# Side-chain choices in a minibinder against a Thil AANH domain-containing protein

Target sequence, possibly a single domain of the Thil AANH domain-containing protein: MTKKALLLLSGGFDSAVAYNLLKDNLDIIAIHFDSSKLTGDDALKKVKILQKKLKIKKLIIAPFTNVQVETSKKTEHSLFYVITRRIMYKIAESIAKKENCDFLITGENLAQVSSQTLPNMSIITKSLKMEILRPLLCNDKIEIINISKKIKTYDICSGPELCSILGPKHPVTKANLSIIEQQETNLNINKLIKESVDNIF

Starting minibinder, 87 residues: QLIFALDIVTHALVLAANQPGIEEAQRTLIRLMKAAQNNTMESDTLISEIRDLVDELKRIASEDPELLEQVEQYAERVEKAIEPAQQ

The two are predicted to dock like this:
């Protein structure tokens, strides 16, 4: 029996390449966390084109702007990426359970700068019960780009996107779980998760 | 096939990321994943190396009973992913 997984699909190179590496072993559907109210539609347009190109049978769109706004307003700014990722992955886990998935898939890798670090991934992963597959964790940027070109997603992903203006200049690279949990008490996390899950399309 | 087993090992390594000694295990994981992706290592050798890495993760987790229990559960999953359906 082929196991099912929920891929976190963005408009970037990484998630499309992660799909390609696992598509023959898993039944994969996708979720995209939409921030188009903050950043415009470019990422959403890319993701819809990627869905067609990769022949992903189901794409779920979860609204995410309010999570980003509330986190920016109510928590320490250097922790923004870790806190929003913890909430994002909890939303993804809730939807994955409803879709009978056994795994989440991300395009996370250590080649990224800023907050994509092993310590931060650990803190994010520990908040979930569901296993996260990270097929690109060990790949560098050149390897990922080369695969993107081979599977013909490079041109789709290389178009312009507006960057989120809510992210910190100096994101934490090794977050402390106690501090993260303390900061999260400033948020209505269950309400934020429910709002996103209840308004998927 | 063995890439999927290494994806499971990756998850266990991420859980153990803040433990002393994780850096060498991380370097080993990187080497094995590249060998699997590029088909530069014979399958029996790669399986042996994956098992050695899992044993190292168990040793890294050994002083945290809750973490060790998690790593052992993923170790069982790795073994199932390595073994052929017919033996």
């Amino acid at each position: 029996m082929t196991k099912k997984a929920l891929l976190l699909l963005s408009g970037g190179f990484d998630s499309a390449v992660a799909y390609n590496l696992l598509k023959d072993n898993l039944d994969i559907i996708a979720i995209h966390f939409d921030s188009s109210k903050l950043t415009g539609d470019d990422a959403l347009k890319k993701v819809k084109i990627l869905q067609k190109k990769l022949k992903i049978k189901k794409l779920i769109i979860a609204p995410f702007t309010n999570v980003q706004v509330e986190t920016s307003k109510k928590t320490e700014h250097s922790l923004f990426y870790v806190i929003t990722r913890r909430i994002m992955y909890k939303i993804a886990e809730s939807i994955a359970k409803k879709e009978n998935c056994d795994f989440l898939i991300t395009g996370e890798n250590l080649a990224q700068v800023s907050s994509q670090t092993l310590p931060n991934m650990s803190i994010i992963t520990k908040s979930l019960k569901m296993e996260i597959l990270r097929p690109l964790l060990c790949n560098d940027k050149i390897e990922i780009i080369n695969i993107s070109k081979k599977i013909k997603t490079y041109d789709i992903c290389s178009g312009p996107e507006l960057c989120s203006i809510l992210g910190p200049k100096h994101p934490v690279t090794k977050a402390n779980l106690s501090i993260i949990e303390q900061q999260e008490t400033n948020l209505n996390i269950n309400k934020l998760i429910k709002e996103s899950v209840d308004n998927i399309f | 096939q063995l890439i999927f087993a290494l994806d499971i090992v990756t998850h266990a390594l991420v859980l153990a990321a803040n433990q002393p000694g994780i850096e060498e295990a991380q370097r080993t994981l990187i080497r094995l994943m590249k060998a699997a992706q590029n088909n530069t290592m014979e399958s029996d050798t790669l399986i042996s190396e994956i098992r050695d890495l899992v044993d190292e993760l168990k040793r890294i987790a050994s002083e945290d009973p809750e973490l060790l229990e998690q790593v052992e559960q993923y170790a069982e999953r790795v073994e199932k992913a390595i073994e052929p359906a017919q033996q």

The binder's first two helices face a site that mixes nonpolar target residues (L26, F103, L118, M121, P135, L137) with polar and charged ones (S122, E131, N139, E143). All structures and outcomes here come from computational prediction, not from measurement. Each variant is built on the best design so far, the incumbent, and compared with it.

## 1. L13Y

Binder L13 rests against target L118. What does tyrosine do in its place?

Predicted binding hardly changes, and the incumbent stays. Y13 keeps L118 and reaches target L137, but the extra contact brings no evident benefit.

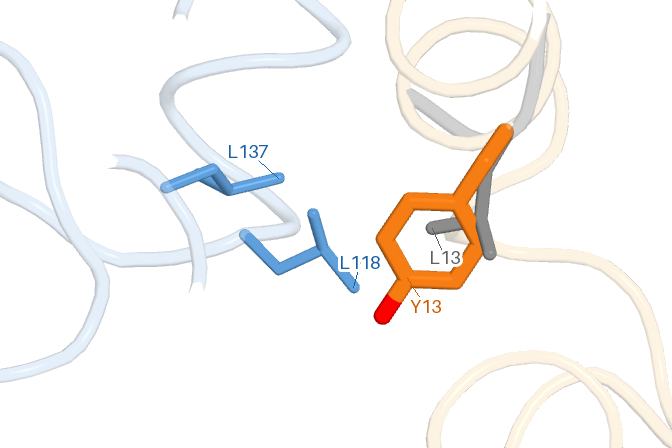
L13Y, with the old side chain in gray, the new one in orange, and target L118 and L137 in blue. Each close-up shows one of several predicted models, with close polar atoms joined by dashes; the text follows the consensus of the predictions, so the two can differ.

## 2. Q37I

Binder Q37 hydrogen-bonds to target N139. How does isoleucine compare?

It is expected to hurt binding and is dropped. The complex cannot be modelled reliably, though the loss of a hydrogen-bonding side chain is a plausible cause.

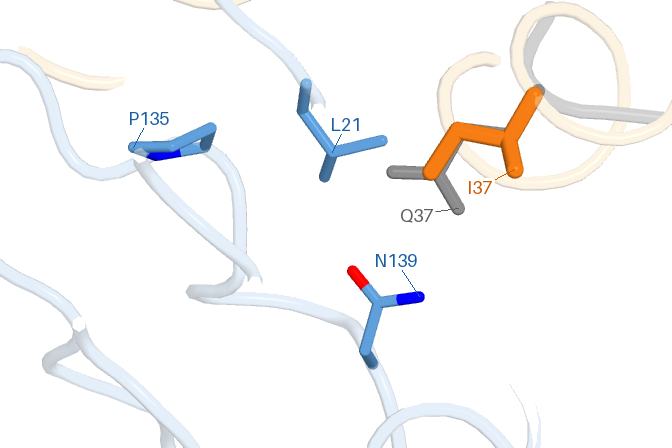
Q37I beside target L21, P135 and N139.

## 3. T10Y

Binder T10, in helix 1, contacts target L137. What happens with tyrosine?

The calculation strongly disfavors it. No trustworthy structure emerges, but the ring may be too bulky for the space between this helix and the target.

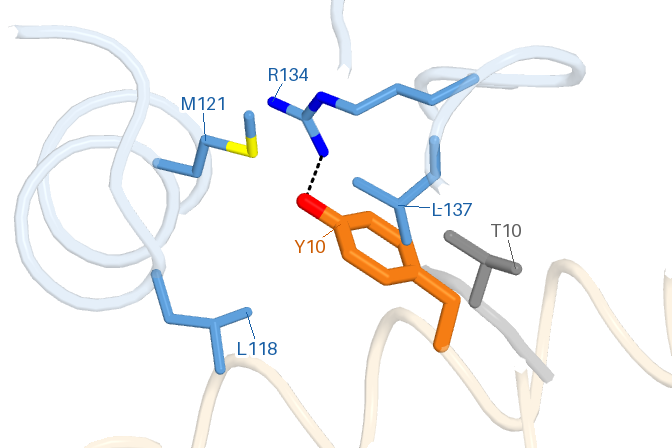
T10Y with target L118, M121, R134 and L137.

## 4. L29Y

In helix 2, binder L29 lies against target C138. How does tyrosine fare here?

This variant is predicted to bind much worse. Its contacts are uncertain; a longer, more rigid side chain may not fit where leucine does.

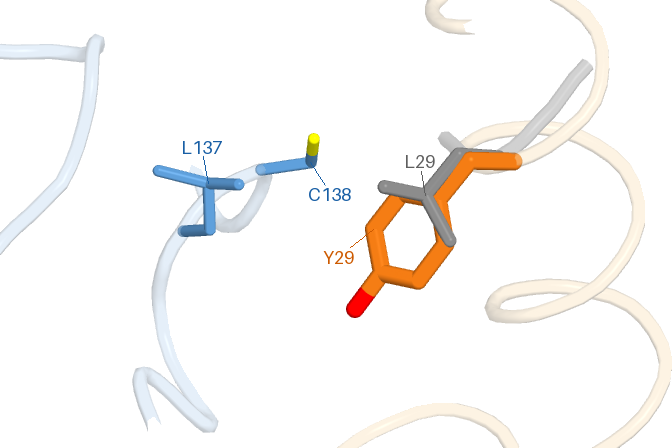
L29Y near target L137 and C138.

## 5. V14K

Binder V14 nestles among target M121, S122, T125 and R134, with its backbone hydrogen-bonded to S122. What follows from substituting lysine?

Lysine is predicted to impair binding severely. The binder's placement is unresolved, but burying a long, charged side chain beside target R134 is probably costly.

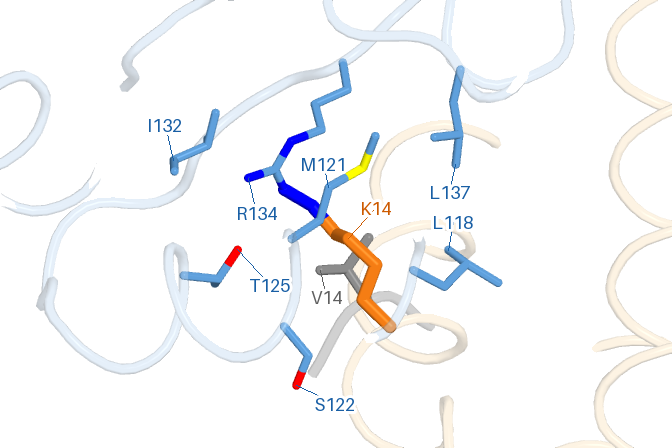
V14K among target M121, S122, T125 and R134.

## 6. H11Q

Binder H11 touches target E131 and I132 and hydrogen-bonds to the I132 backbone. What is the effect of glutamine?

The calculation disfavors it and yields no dependable contacts. Glutamine can also form hydrogen bonds, so the missing feature may be histidine's flat ring.

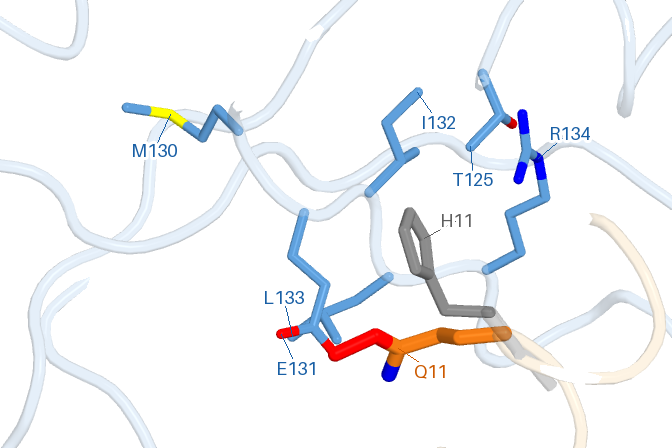
H11Q alongside target T125, E131 and I132.

## 7. V14N

What if binder V14, surrounded by target M121, S122, T125 and R134, becomes asparagine?

This is expected to hurt binding badly, and the resulting geometry is uncertain. Asparagine is neutral and near valine in size, which suggests that polarity is itself a problem here.

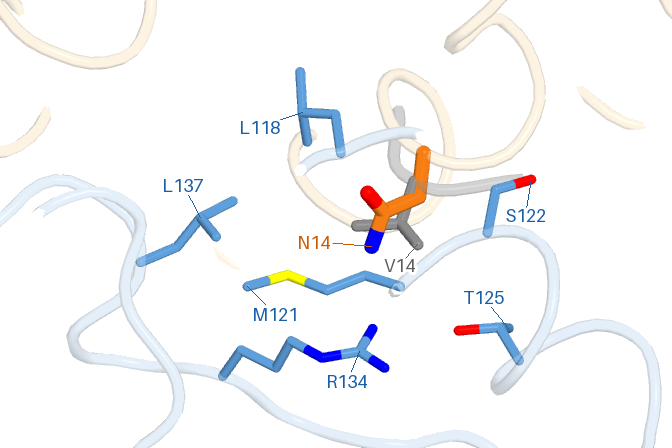
V14N with target M121, S122, T125 and R134.

## 8. I8Y

Binder I8 only grazes target E131. How does tyrosine perform at this helix 1 position?

The variant is predicted to bind worse, so the starting design remains the incumbent. With little original contact and no reliable new structure, the cause is unclear.

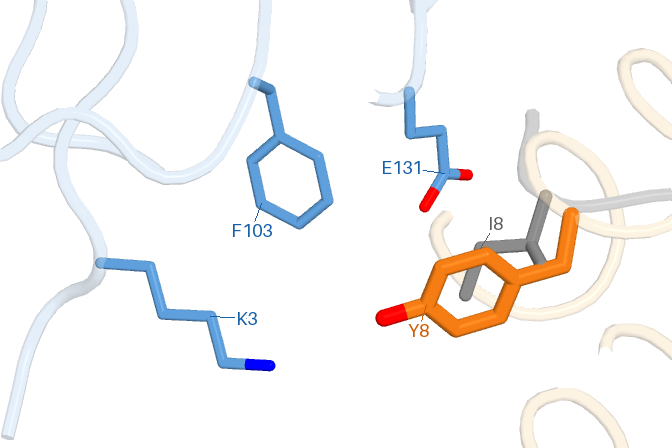
I8Y near target K3, F103 and E131.

## 9. Y74I

Binder Y74, in helix 4, leans on target E131. What does isoleucine change?

It is predicted to improve binding greatly, and this variant becomes the incumbent. I74 scarcely reaches E131. Elsewhere, binder F4 gains target N25 and binder L15 gains target K126, while binder M33 loses target C138. These shifts do not clearly explain the gain; removing the ring may let helix 1 settle better.

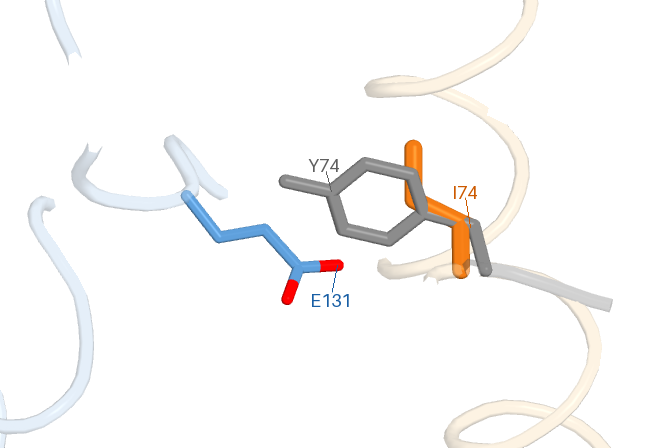
Y74I beside target E131.

## 10. I30R

Binder I30, in helix 2, contacts target C138. What happens when it becomes arginine?

The substitution is expected to help binding and is carried forward. R30 still touches C138, hydrogen-bonds to its backbone and forms a salt bridge with target D140. A long, positive side chain likely suits this acidic loop. Binder T10 also gains a hydrogen bond to the backbone of target R134.

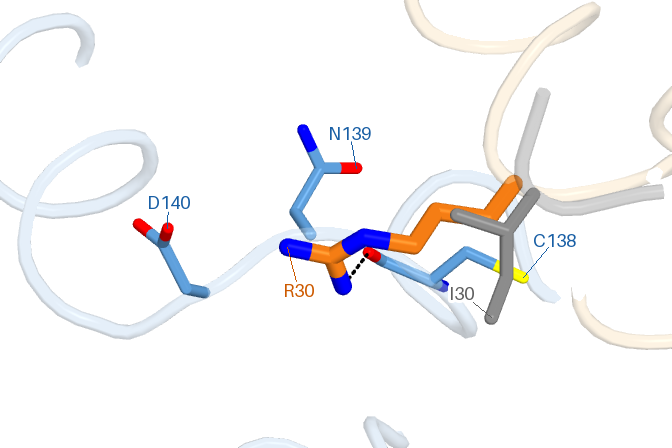
I30R with target C138, N139 and D140.

## 11. F4R

Binder F4 sits against target N25, L26, F103 and L133. How does arginine fare there?

It is strongly disfavored by the calculation. R4 merely brushes target K3, N25 and L26, and binder T10 loses its hold on target R134. A charged group probably cannot replace a ring on this largely hydrophobic patch.

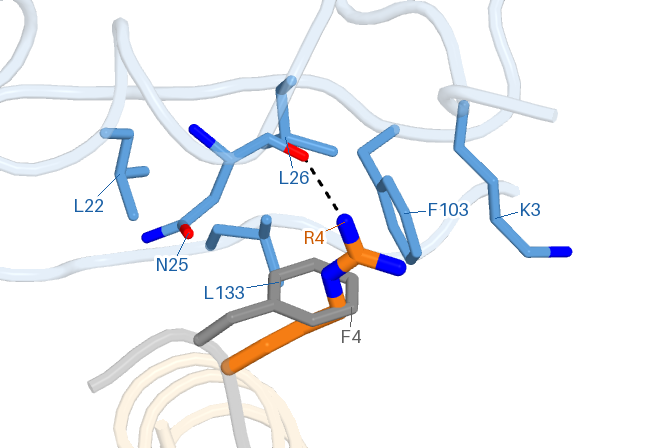
F4R among target K3, N25, L26, F103 and L133.

## 12. F4T

And if threonine replaces binder F4 against target N25, L26, F103 and L133?

The variant is predicted to bind far worse, so F4 stays. T4 retains only a faint contact with N25. Although binder I8 now reaches F103, threonine seems too small to cover the patch.

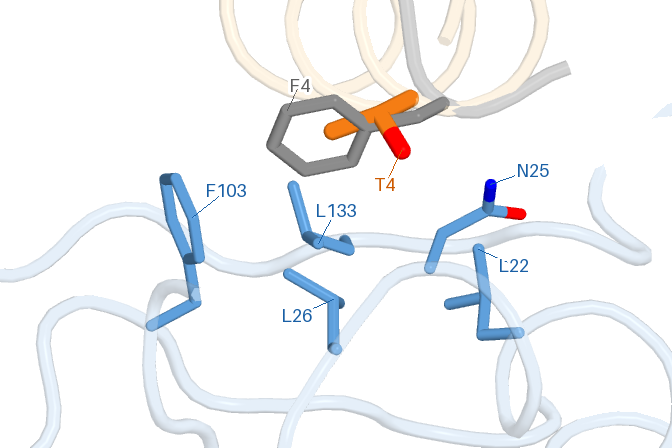
F4T with target N25, L26, F103 and L133.

## 13. V14Q

Binder V14 still contacts target M121, S122, T125 and R134. What does glutamine do in the current incumbent?

It is predicted to impair binding sharply, leaving no credible bound arrangement. Together with lysine and asparagine, it suggests that this position needs a compact, nonpolar side chain.

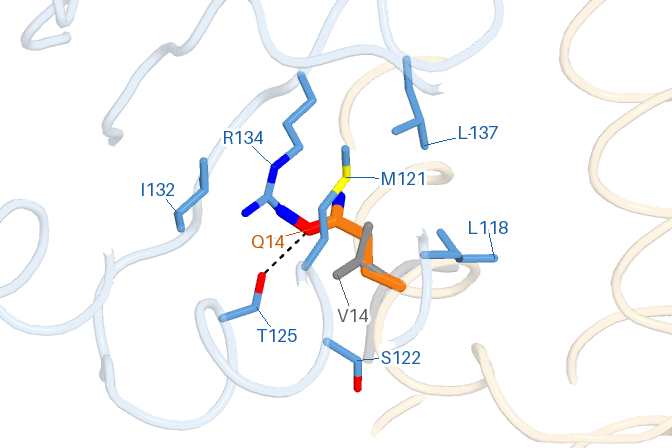
V14Q amid target M121, S122, T125 and R134.

## 14. D7A

Binder D7 lies against target L22, L133 and P135. What is the effect of alanine?

The calculation strongly favors it, and D7A joins Y74I and I30R in the incumbent. A7 keeps the same neighbors, while binder I3 and Q37 gain target L21 and binder I8 gains target L133. Alanine probably avoids the cost of stripping water from a carboxylate in nonpolar surroundings, and it also suits a helix.

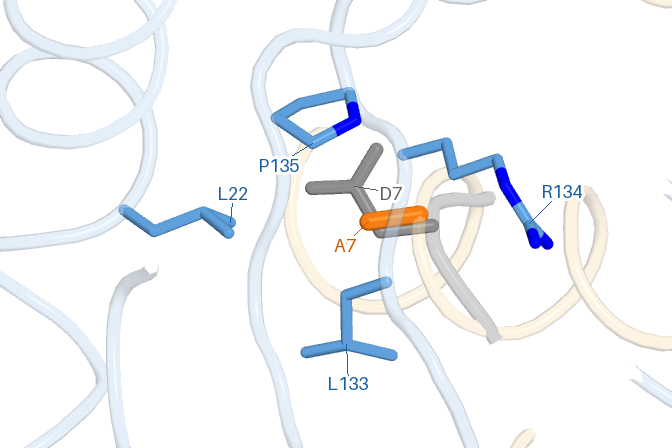
D7A facing target L22, L133 and P135.

## 15. Q1R

Binder Q1, at the N-terminus, makes only glancing contact with target N25. What does arginine do here?

Expected binding is about the same, and the substitution is not kept. R1 likewise just skims N25, so the position appears too peripheral to matter much.

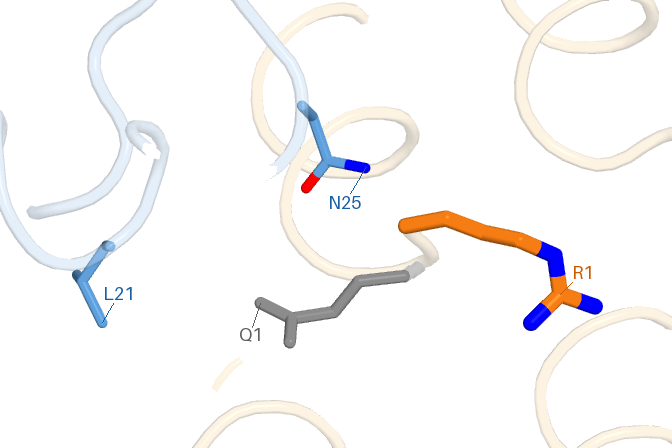
Q1R near target L21 and N25.

## 16. T10S

Binder T10 now touches target R134 and L137 and hydrogen-bonds to the R134 backbone. How does serine compare?

The calculation shows no clear preference, so T10 remains. S10 preserves these contacts and the hydrogen bond. Given the tyrosine result, small size seems to matter more than threonine's methyl group.

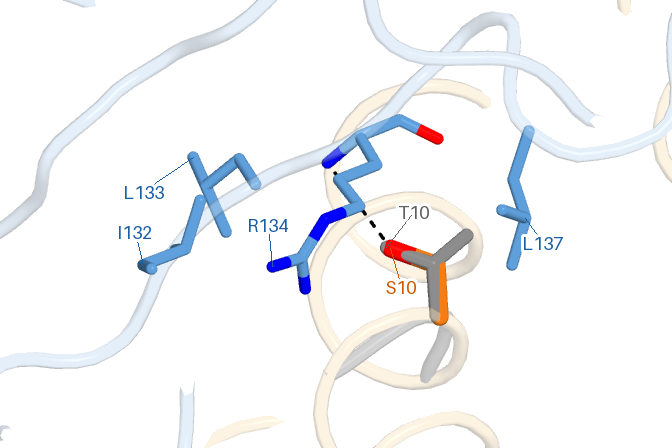
T10S beside target R134 and L137.

## 17. H11Y

Binder H11 contacts target E131 and hydrogen-bonds to the backbone of target I132. What happens with tyrosine?

Predicted binding is essentially unchanged, and the incumbent stands. Y11 lacks that hydrogen bond but lies against target T125, E131 and I132, while binder I8, L15 and R77 lose some packing. The ring may offset those losses, which would fit the poorer result for glutamine.

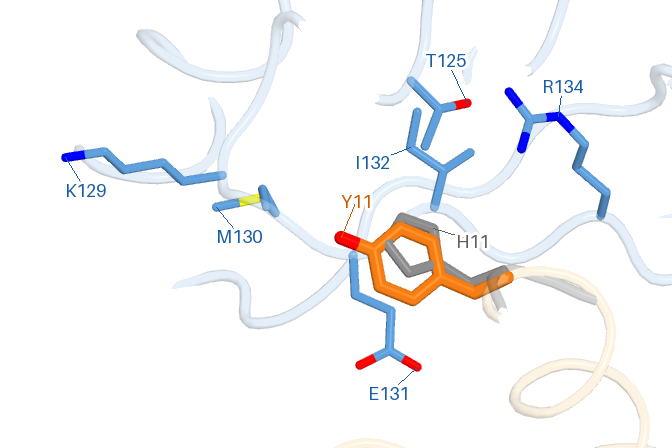
H11Y alongside target T125, E131 and I132.

## What this target wants from a binder

The best design overall carries D7A, I30R and Y74I and is predicted to bind far better than the start, with a confidently modelled interface.

Its sequence: QLIFALAIVTHALVLAANQPGIEEAQRTLRRLMKAAQNNTMESDTLISEIRDLVDELKRIASEDPELLEQVEQIAERVEKAIEPAQQ

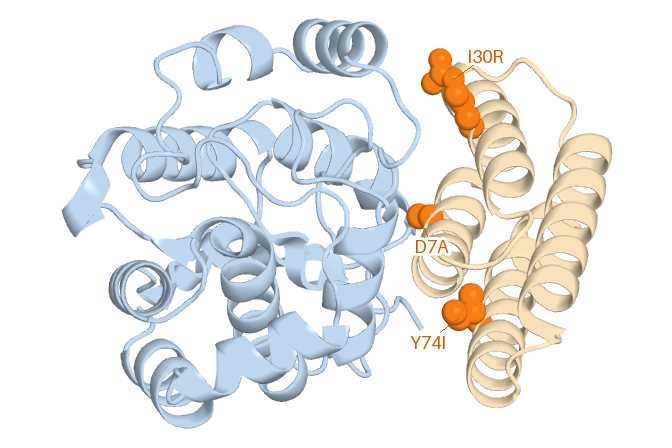
The final complex, with the target in pale blue, the binder in pale orange, and side chains that differ from the start as orange spheres.

Along binder helix 1, the predictions favor nonpolar side chains matched to the available space: a ring at position 4 against target L26, F103 and L133, alanine at 7 against target L22, L133 and P135, and valine at 14 beside target M121 and T125. They also favor a small hydroxyl-bearing residue at 10, bonded to the backbone of target R134, and histidine or tyrosine at 11.

On binder helix 2, they favor leucine at 29 alongside polar partners for the target's polar edge: arginine at 30 for D140 and glutamine at 37 for N139. In helix 4, isoleucine is preferred to tyrosine at 74, despite touching the target less.

The predictions argue against polar or charged residues at binder positions 4 and 14, aspartate at 7, tyrosine at 8, 10 or 29, glutamine at 11 and isoleucine at 37. Added contact alone, as with Y13, need not improve predicted binding.